Q: What kind of surface does this minibinder cover? Its target is a phasin domain-containing protein from Hyphomicrobiales.

Target sequence: MTITQQESATKGKPRGVDQFAMAGQQGRALMEATQTWFTTAAEWQREMLGFMSMRLEKDGRAMREMMTCRDVGDVSAVQSKWLEETLRDYNAEMGKLMALYTTSVNGSADRDRR

Starting binder: ESTKELIKKLIAKADENTKEMEEAVDYMVKNPDIDEETKEMAKMMLLMYKAKNKFYRKILKAMLKQ

Co-folded model of the target and the binder:
Amino acid sequence: MTITQQESATKGKPRGVDQFAMAGQQGRALMEATQTWFTTAAEWQREMLGFMSMRLEKDGRAMREMMTCRDVGDVSAVQSKWLEETLRDYNAEMGKLMALYTTSVNGSADRDRR
Amino acid sequence: ESTKELIKKLIAKADENTKEMEEAVDYMVKNPDIDEETKEMAKMMLLMYKAKNKFYRKILKAMLKQ
Repeated sequence: MTITQQESATKGKPRGVDQFAMAGQQGRALMEATQTWFTTAAEWQREMLGFMSMRLEKDGRAMREMMTCRDVGDVSAVQSKWLEETLRDYNAEMGKLMALYTTSVNGSADRDRR
Repeated sequence: ESTKELIKKLIAKADENTKEMEEAVDYMVKNPDIDEETKEMAKMMLLMYKAKNKFYRKILKAMLKQ
């Protein structure tokens, strides 16, 4: 008999006391959702700051390499390397941000039934 | 170090990098061994780089306001 698995999704029977319990539970759920939102926003900020810091350092290295170029071959090599790293880094960062977005959307649905 | 101080440092770094990139491109544009197509490519890269840093500044300033 697997009915008990389904009953756990069931509701409370008494109404008056359950309405107060549901109001308290809804308030707790709202606080938890708010906290999840701030936690997720902080994670986004931390990720963005780390990414920007890394890019500024790589841009600085590319600038110093550019200053040592003496011919077309040197310039082409610096630009090709810089462009490749830039595209890879931004693409990877997009993936990380999308993952953080997906986590924030699923944060309150973590108890999902699958 | 506070998160606000880090953000201010990154804003300043973005401005400094923009200035250094301008100097690097200017040096390259003045190099007679570099053909005009490559010089034009470097100028276009500078424009994109300045726009990116301007966008970075905008995001960083928004983070300061929380």

A: It covers a largely helical surface rich in methionine and leucine. The binder's two helices lie against target Leu49, Met52, Leu56 and Met63 and reach Val75 and Trp82, while target Asp59 and Tyr90 offer polar partners. Every structure here is modelled, and every verdict on binding is a computed prediction rather than a measurement.

Q: Call the best design so far the template. Where does p.Met28Phe + p.Leu60Ile fall against it: stronger binder, weaker binder or no change?

A: Weaker binder, by prediction. In binder helix 1, Met28 grazes target Met66 and Val75, whereas the phenylalanine rests against target Met67. In helix 2, Ile60 meets target Met52 just as leucine does. Elsewhere, binder Met45 loses target Trp82 and binder Tyr49 loses target Met63. The stiffer side chains may shift the fit, but neither substitution can be blamed alone.

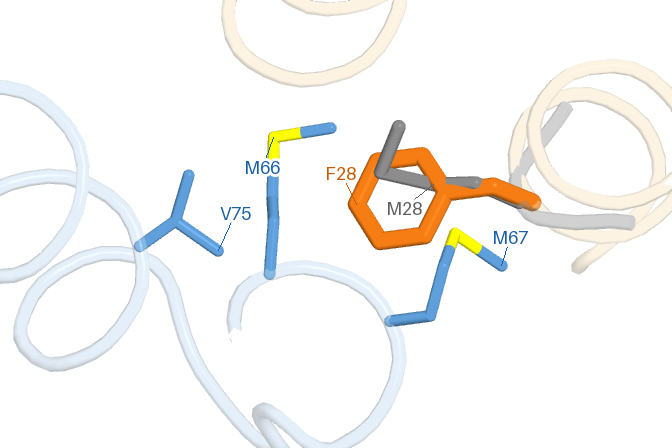
Binder p.Met28Phe near target Met66, Met67 and Val75, with the old binder laid onto the new pose, the old side chain gray, the new one orange and target residues blue. The close-ups each come from a single predicted structure, whose polar contacts are dashed; the text counts only contacts that most of the models share.

Q: Hypothetically, would p.Tyr49His + p.Leu60Glu make binding worse or better?

A: Far worse, the prediction says. In the template, binder Tyr49 lies against target Asp59 and Met63, and binder Leu60 against target Met52. The variant cannot be placed reliably on the target, so its contacts are unknown. A charge beside methionine and a smaller, more polar ring could both undermine the hydrophobic face of helix 2.

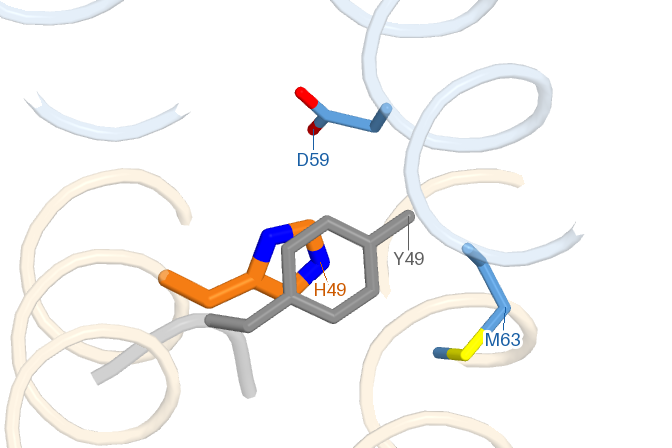
Binder p.Tyr49His with target Asp59 and Met63.

Q: Is p.Tyr27Lys + p.Thr38Tyr something I'd regret ordering, binding-wise?

A: Not really; predicted binding is about the same. Binder position 27, in helix 1, has no lasting contact as either residue. In helix 2, Tyr38 keeps the threonine's contact with target Val75 and adds Val72, without evident benefit. The starting design remains the template.

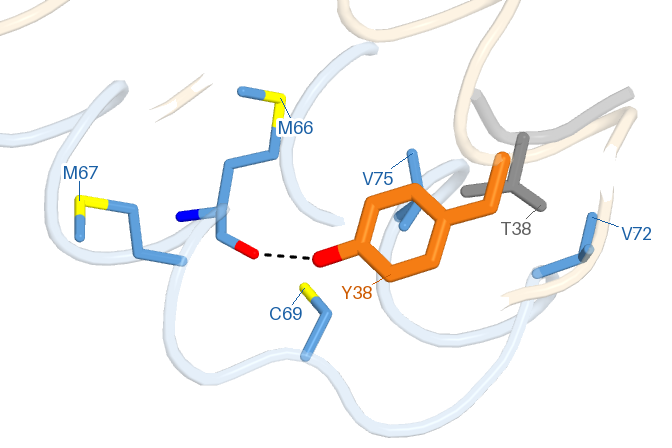
Binder p.Thr38Tyr, overlaid near target Cys69, Val72 and Val75.

Q: How would you sort p.Thr38Val: stronger, weaker or unchanged?

A: Stronger, as modelled. Binder Val38 still meets target Val75 and also nestles against the target's loop residues Cys69 and Asp71. Valine has threonine's shape with a methyl in place of the hydroxyl, which probably suits this partly nonpolar spot. Nearby, binder Asp35 gains a backbone-to-backbone hydrogen bond with target Arg70. Binder Met21 and Val25 pick up target Asp59 and Met63 respectively, though binder Met45 loses target Trp82. This variant becomes the template.

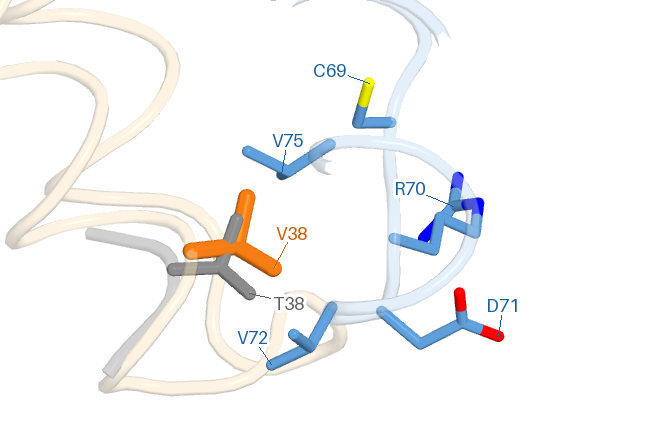
Binder p.Thr38Val, overlaid near target Cys69, Arg70, Asp71 and Val75.

Q: Would p.Met48Leu make this template bind worse or better?

A: Neither, according to the prediction. Binder Met48, in helix 2, leans on target Trp82, while the shorter, branched leucine finds no consistent partner. That particular contact seems dispensable, although the template keeps methionine.

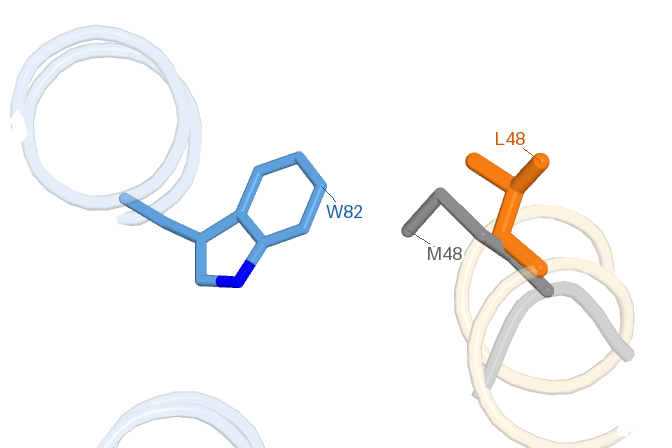
Binder p.Met48Leu with target Trp82.

Q: Would I regret ordering p.Asn17Phe + p.Met44Gln?

A: Probably; binding is expected to get worse. Binder Asn17, in helix 1, hydrogen-bonds to the backbone of target Leu56. Phenylalanine cannot make that bond and only brushes target Leu56 and Arg64. Binder position 44, in helix 2, has no settled contact before or after. The interface also rearranges: binder Glu20 gains a salt bridge with target Arg64, while binder Met21, Val25 and Asp35 lose contacts. These changes don't reveal which substitution is responsible.

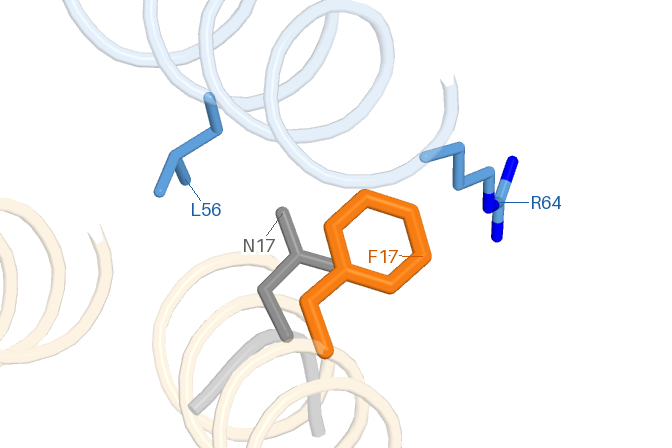
Binder p.Asn17Phe with target Leu56 and Arg64.

Q: Which bin takes p.Ile7Gln + p.Asn17Lys: stronger, weaker or no change?

A: Weaker, as computed. Binder Gln7, in helix 1, still touches target Leu49, but sets a polar amide where isoleucine offers only hydrocarbon. Binder Lys17 trades the bond to the backbone of target Leu56 for a salt bridge with target Glu57. Farther along, binder Asp35 loses its hold on target Arg70 and Asp71. The new charge pair apparently fails to offset the other changes, though the two substitutions can't be separated here.

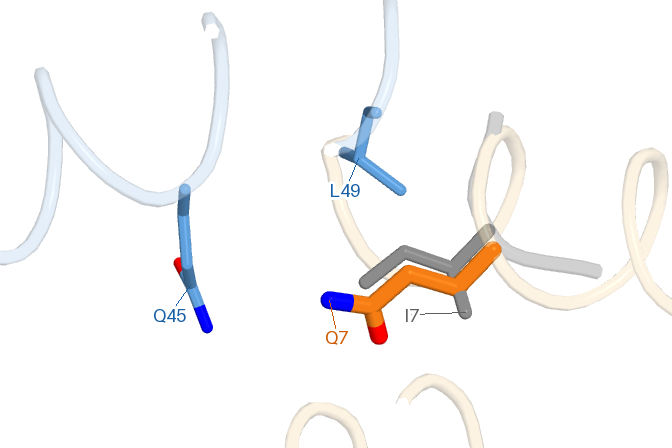
Binder p.Ile7Gln with target Gln45 and Leu49.

Q: Suppose the substitution is p.Tyr56Ile. Worse or better?

A: Much worse, by prediction. Binder Tyr56, in helix 2, spreads across target Met52, Arg55 and Leu56 and hydrogen-bonds to target Tyr90. Isoleucine retains only the Met52 contact, and even the distant bond from binder Asp35 to target Arg70 disappears. Being hydrophobic seems insufficient here: the site likely needs tyrosine's reach, broad ring and polar tip.

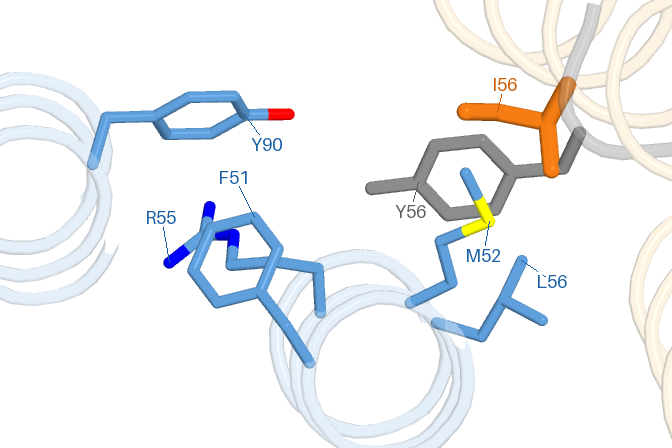
Binder p.Tyr56Ile with target Met52, Arg55, Leu56 and Tyr90.

Q: Is p.Asn53Asp an order I'd come to regret?

A: Probably; modelled binding weakens. Binder Asn53, in helix 2, only skims target Leu56, and aspartate holds no regular contact. Binder Lys13 loses a salt bridge with target Glu57, and binder Met21 and Val25 lose contacts, while binder Val38 and Met41 gain some. The local contacts explain little, but a new negative charge may be unwelcome near target Glu57 and Asp59.

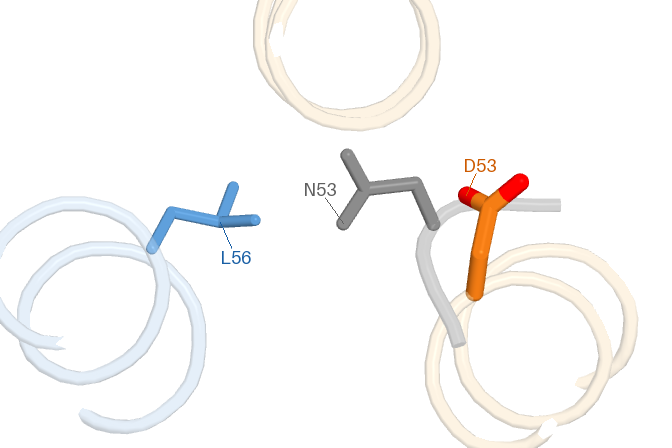
Binder p.Asn53Asp with target Leu56.

Q: Sort p.Met28Arg + p.Tyr49Ile for me: stronger, weaker or the same?

A: Stronger, in the prediction. In the template, binder Met28 sits against target Met66 and Met67. Arginine stays against Met67 and adds hydrogen bonds to the backbone of target Met67 and Cys69, where a helix gives way to a loop. Helix ends expose carbonyls, plausibly good partners for arginine. Binder Ile49 keeps the tyrosine's contacts with target Asp59, Met63 and Trp82, giving up a hydrogen bond to Trp82.

Binder Met41 also gains packing and a backbone hydrogen bond with target Gln79, while the bond from binder Asp35 to target Arg70 goes. Neither substitution earns the credit alone, and both join Val38 in the template.

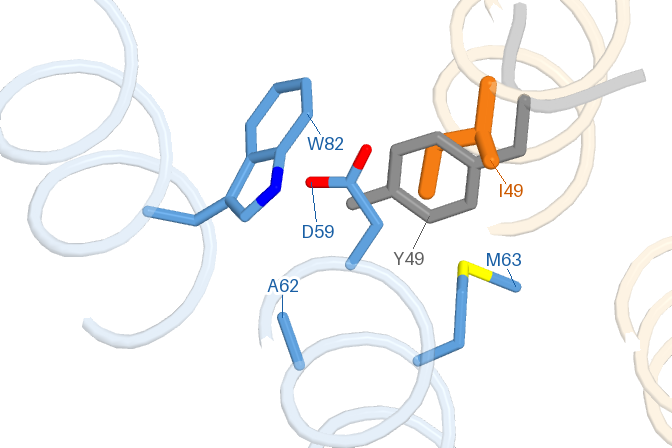
Binder p.Tyr49Ile with target Asp59, Ala62, Met63 and Trp82.

Q: Hypothetically, does p.Tyr56Glu leave binding worse or better?

A: Worse, as predicted. Binder Glu56 preserves the hydrogen bond to target Tyr90, but gives up the ring's contacts with target Met52, Arg55 and Leu56 and brings a negative charge close to target Asp59. Lost packing and repulsion probably both contribute, so the hydrogen bond alone appears inadequate.

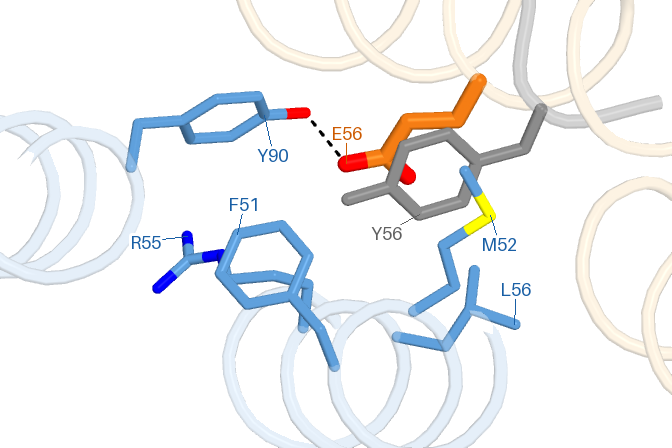
Binder p.Tyr56Glu with target Met52, Arg55, Leu56 and Tyr90.

Q: Would I be sorry, binding-wise, to order p.Ile7Thr?

A: Not really; expected binding hardly moves. Binder Ile7 rests on target Leu49, which the smaller threonine only just reaches. Binder Leu10 and Met63 also cover that leucine, which may explain the tolerance. The template keeps Ile7.

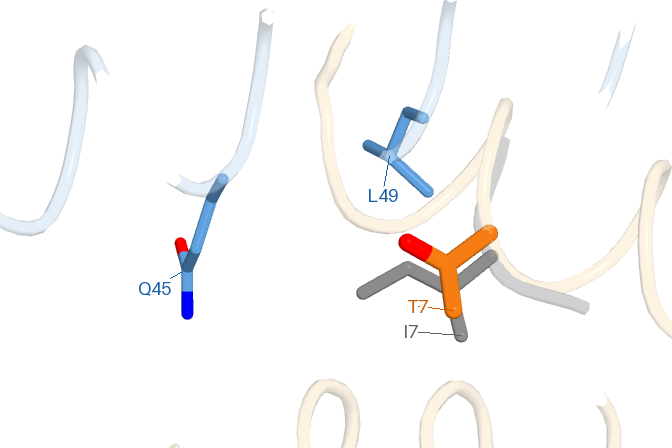
Binder p.Ile7Thr with target Gln45 and Leu49.

Q: Does p.Met41Gly count as stronger, weaker or no change?

A: No change is predicted. Binder Met41, in helix 2, lies along target Val75, Ser76 and Gln79, with a backbone hydrogen bond to Gln79. Glycine makes only glancing contact with target Met66, Val75 and Gln79, and binder Val38 shifts from target Val72 to Cys69. The contacts don't explain why losing a whole side chain costs so little. Met41 stays.

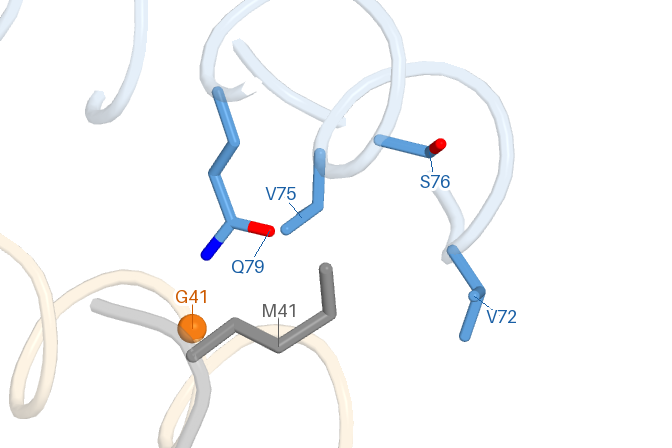
Binder p.Met41Gly with target Val72, Val75, Ser76 and Gln79.

Q: Would the binder do worse or better with p.Lys13Arg?

A: Neither, as modelled. Binder Lys13, in helix 1, lies against target Leu56, whereas arginine hydrogen-bonds to the side chain and backbone of target Ser53. Meanwhile binder Leu6 loses target Leu49, and binder Ile49 loses target Met63. The gains and losses may cancel, and the template stands.

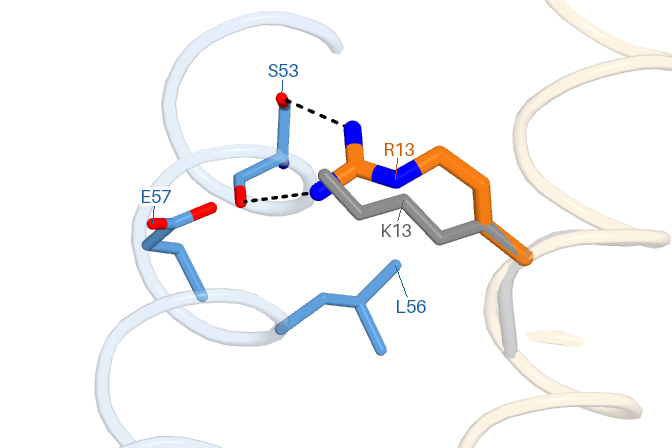
Binder p.Lys13Arg with target Ser53, Leu56 and Glu57.

Q: Any regrets if I order p.Asn17Phe by itself?

A: Not really; computed binding is about level, and the substitution isn't carried forward. The ring settles against target Leu56 in place of asparagine's hydrogen bond to its backbone, and binder Leu46 gains target Met63. That bond therefore looks replaceable. This casts some suspicion on p.Met44Gln in the earlier pair, but the template differs, so the question stays open.

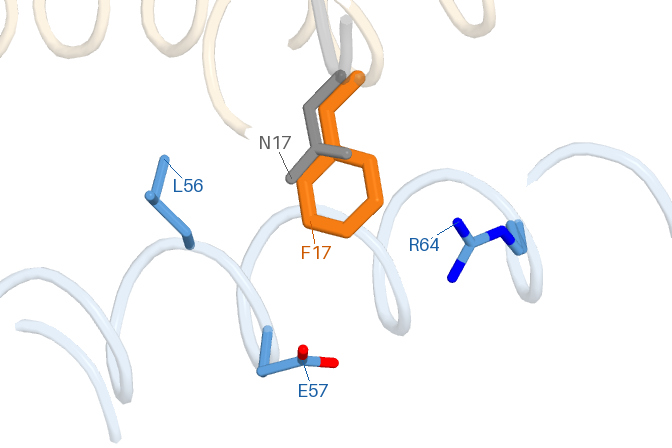
Binder p.Asn17Phe with target Leu56, Glu57 and Arg64.

Q: And p.Ile7Thr + p.Lys13Arg together: stronger, weaker or unchanged?

A: Essentially unchanged, by prediction. Binder Thr7 again has just a light touch on target Leu49, binder Arg13 exchanges contact with target Leu56 for a hydrogen bond to Ser53, and binder Ile49 loses target Met63. Two individually neutral substitutions show no sign of cooperating, so neither is kept.

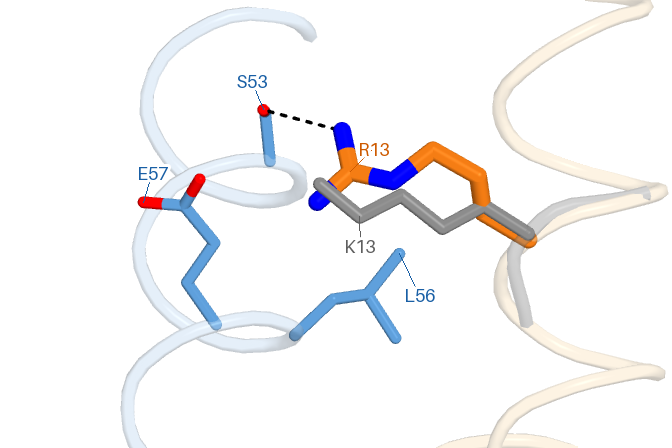
Binder p.Lys13Arg, from the paired substitution, with target Ser53, Leu56 and Glu57.

Q: Which design comes out best overall?

A: The one carrying p.Met28Arg + p.Thr38Val + p.Tyr49Ile. It is predicted to bind far better than the starting design, and its interface is modelled with confidence.

Final binder: ESTKELIKKLIAKADENTKEMEEAVDYRVKNPDIDEEVKEMAKMMLLMIKAKNKFYRKILKAMLKQ

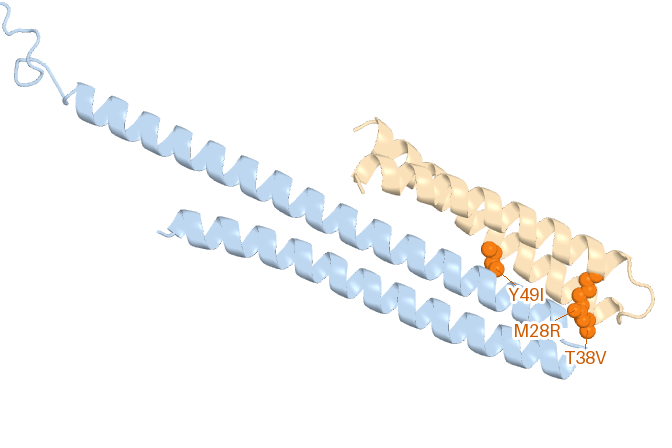
The whole final complex, with the target pale blue, the binder pale orange and the side chains that differ from the start as orange spheres.

Q: So what does this target want from a binder?

A: The predictions favor a long hydrophobic face with well-placed polar groups. Binder Leu10, Ile59, Leu60 and Met63 cover the patch around target Leu49 and Met52, while binder Met21, Met45 and Ile49 cover the region of target Met63 and Trp82. Binder Lys52 pairs with target Asp59. Tyrosine is favored at binder position 56, where it supplies both broad packing and a hydrogen bond. By the target's loop, the predictions favor a small nonpolar valine at binder position 38 and a backbone-bonding arginine at 28, the latter supported only together with Ile49.

They argue against trading away the ring of binder Tyr56, or placing acidic residues at binder positions 53 and 56. Replacing binder Leu60 also looks risky, though that evidence comes only from paired substitutions. Binder positions 7, 13, 17, 41 and 48 each tolerate at least one replacement, so a contact seen in a model is not necessarily one that predicted binding depends on.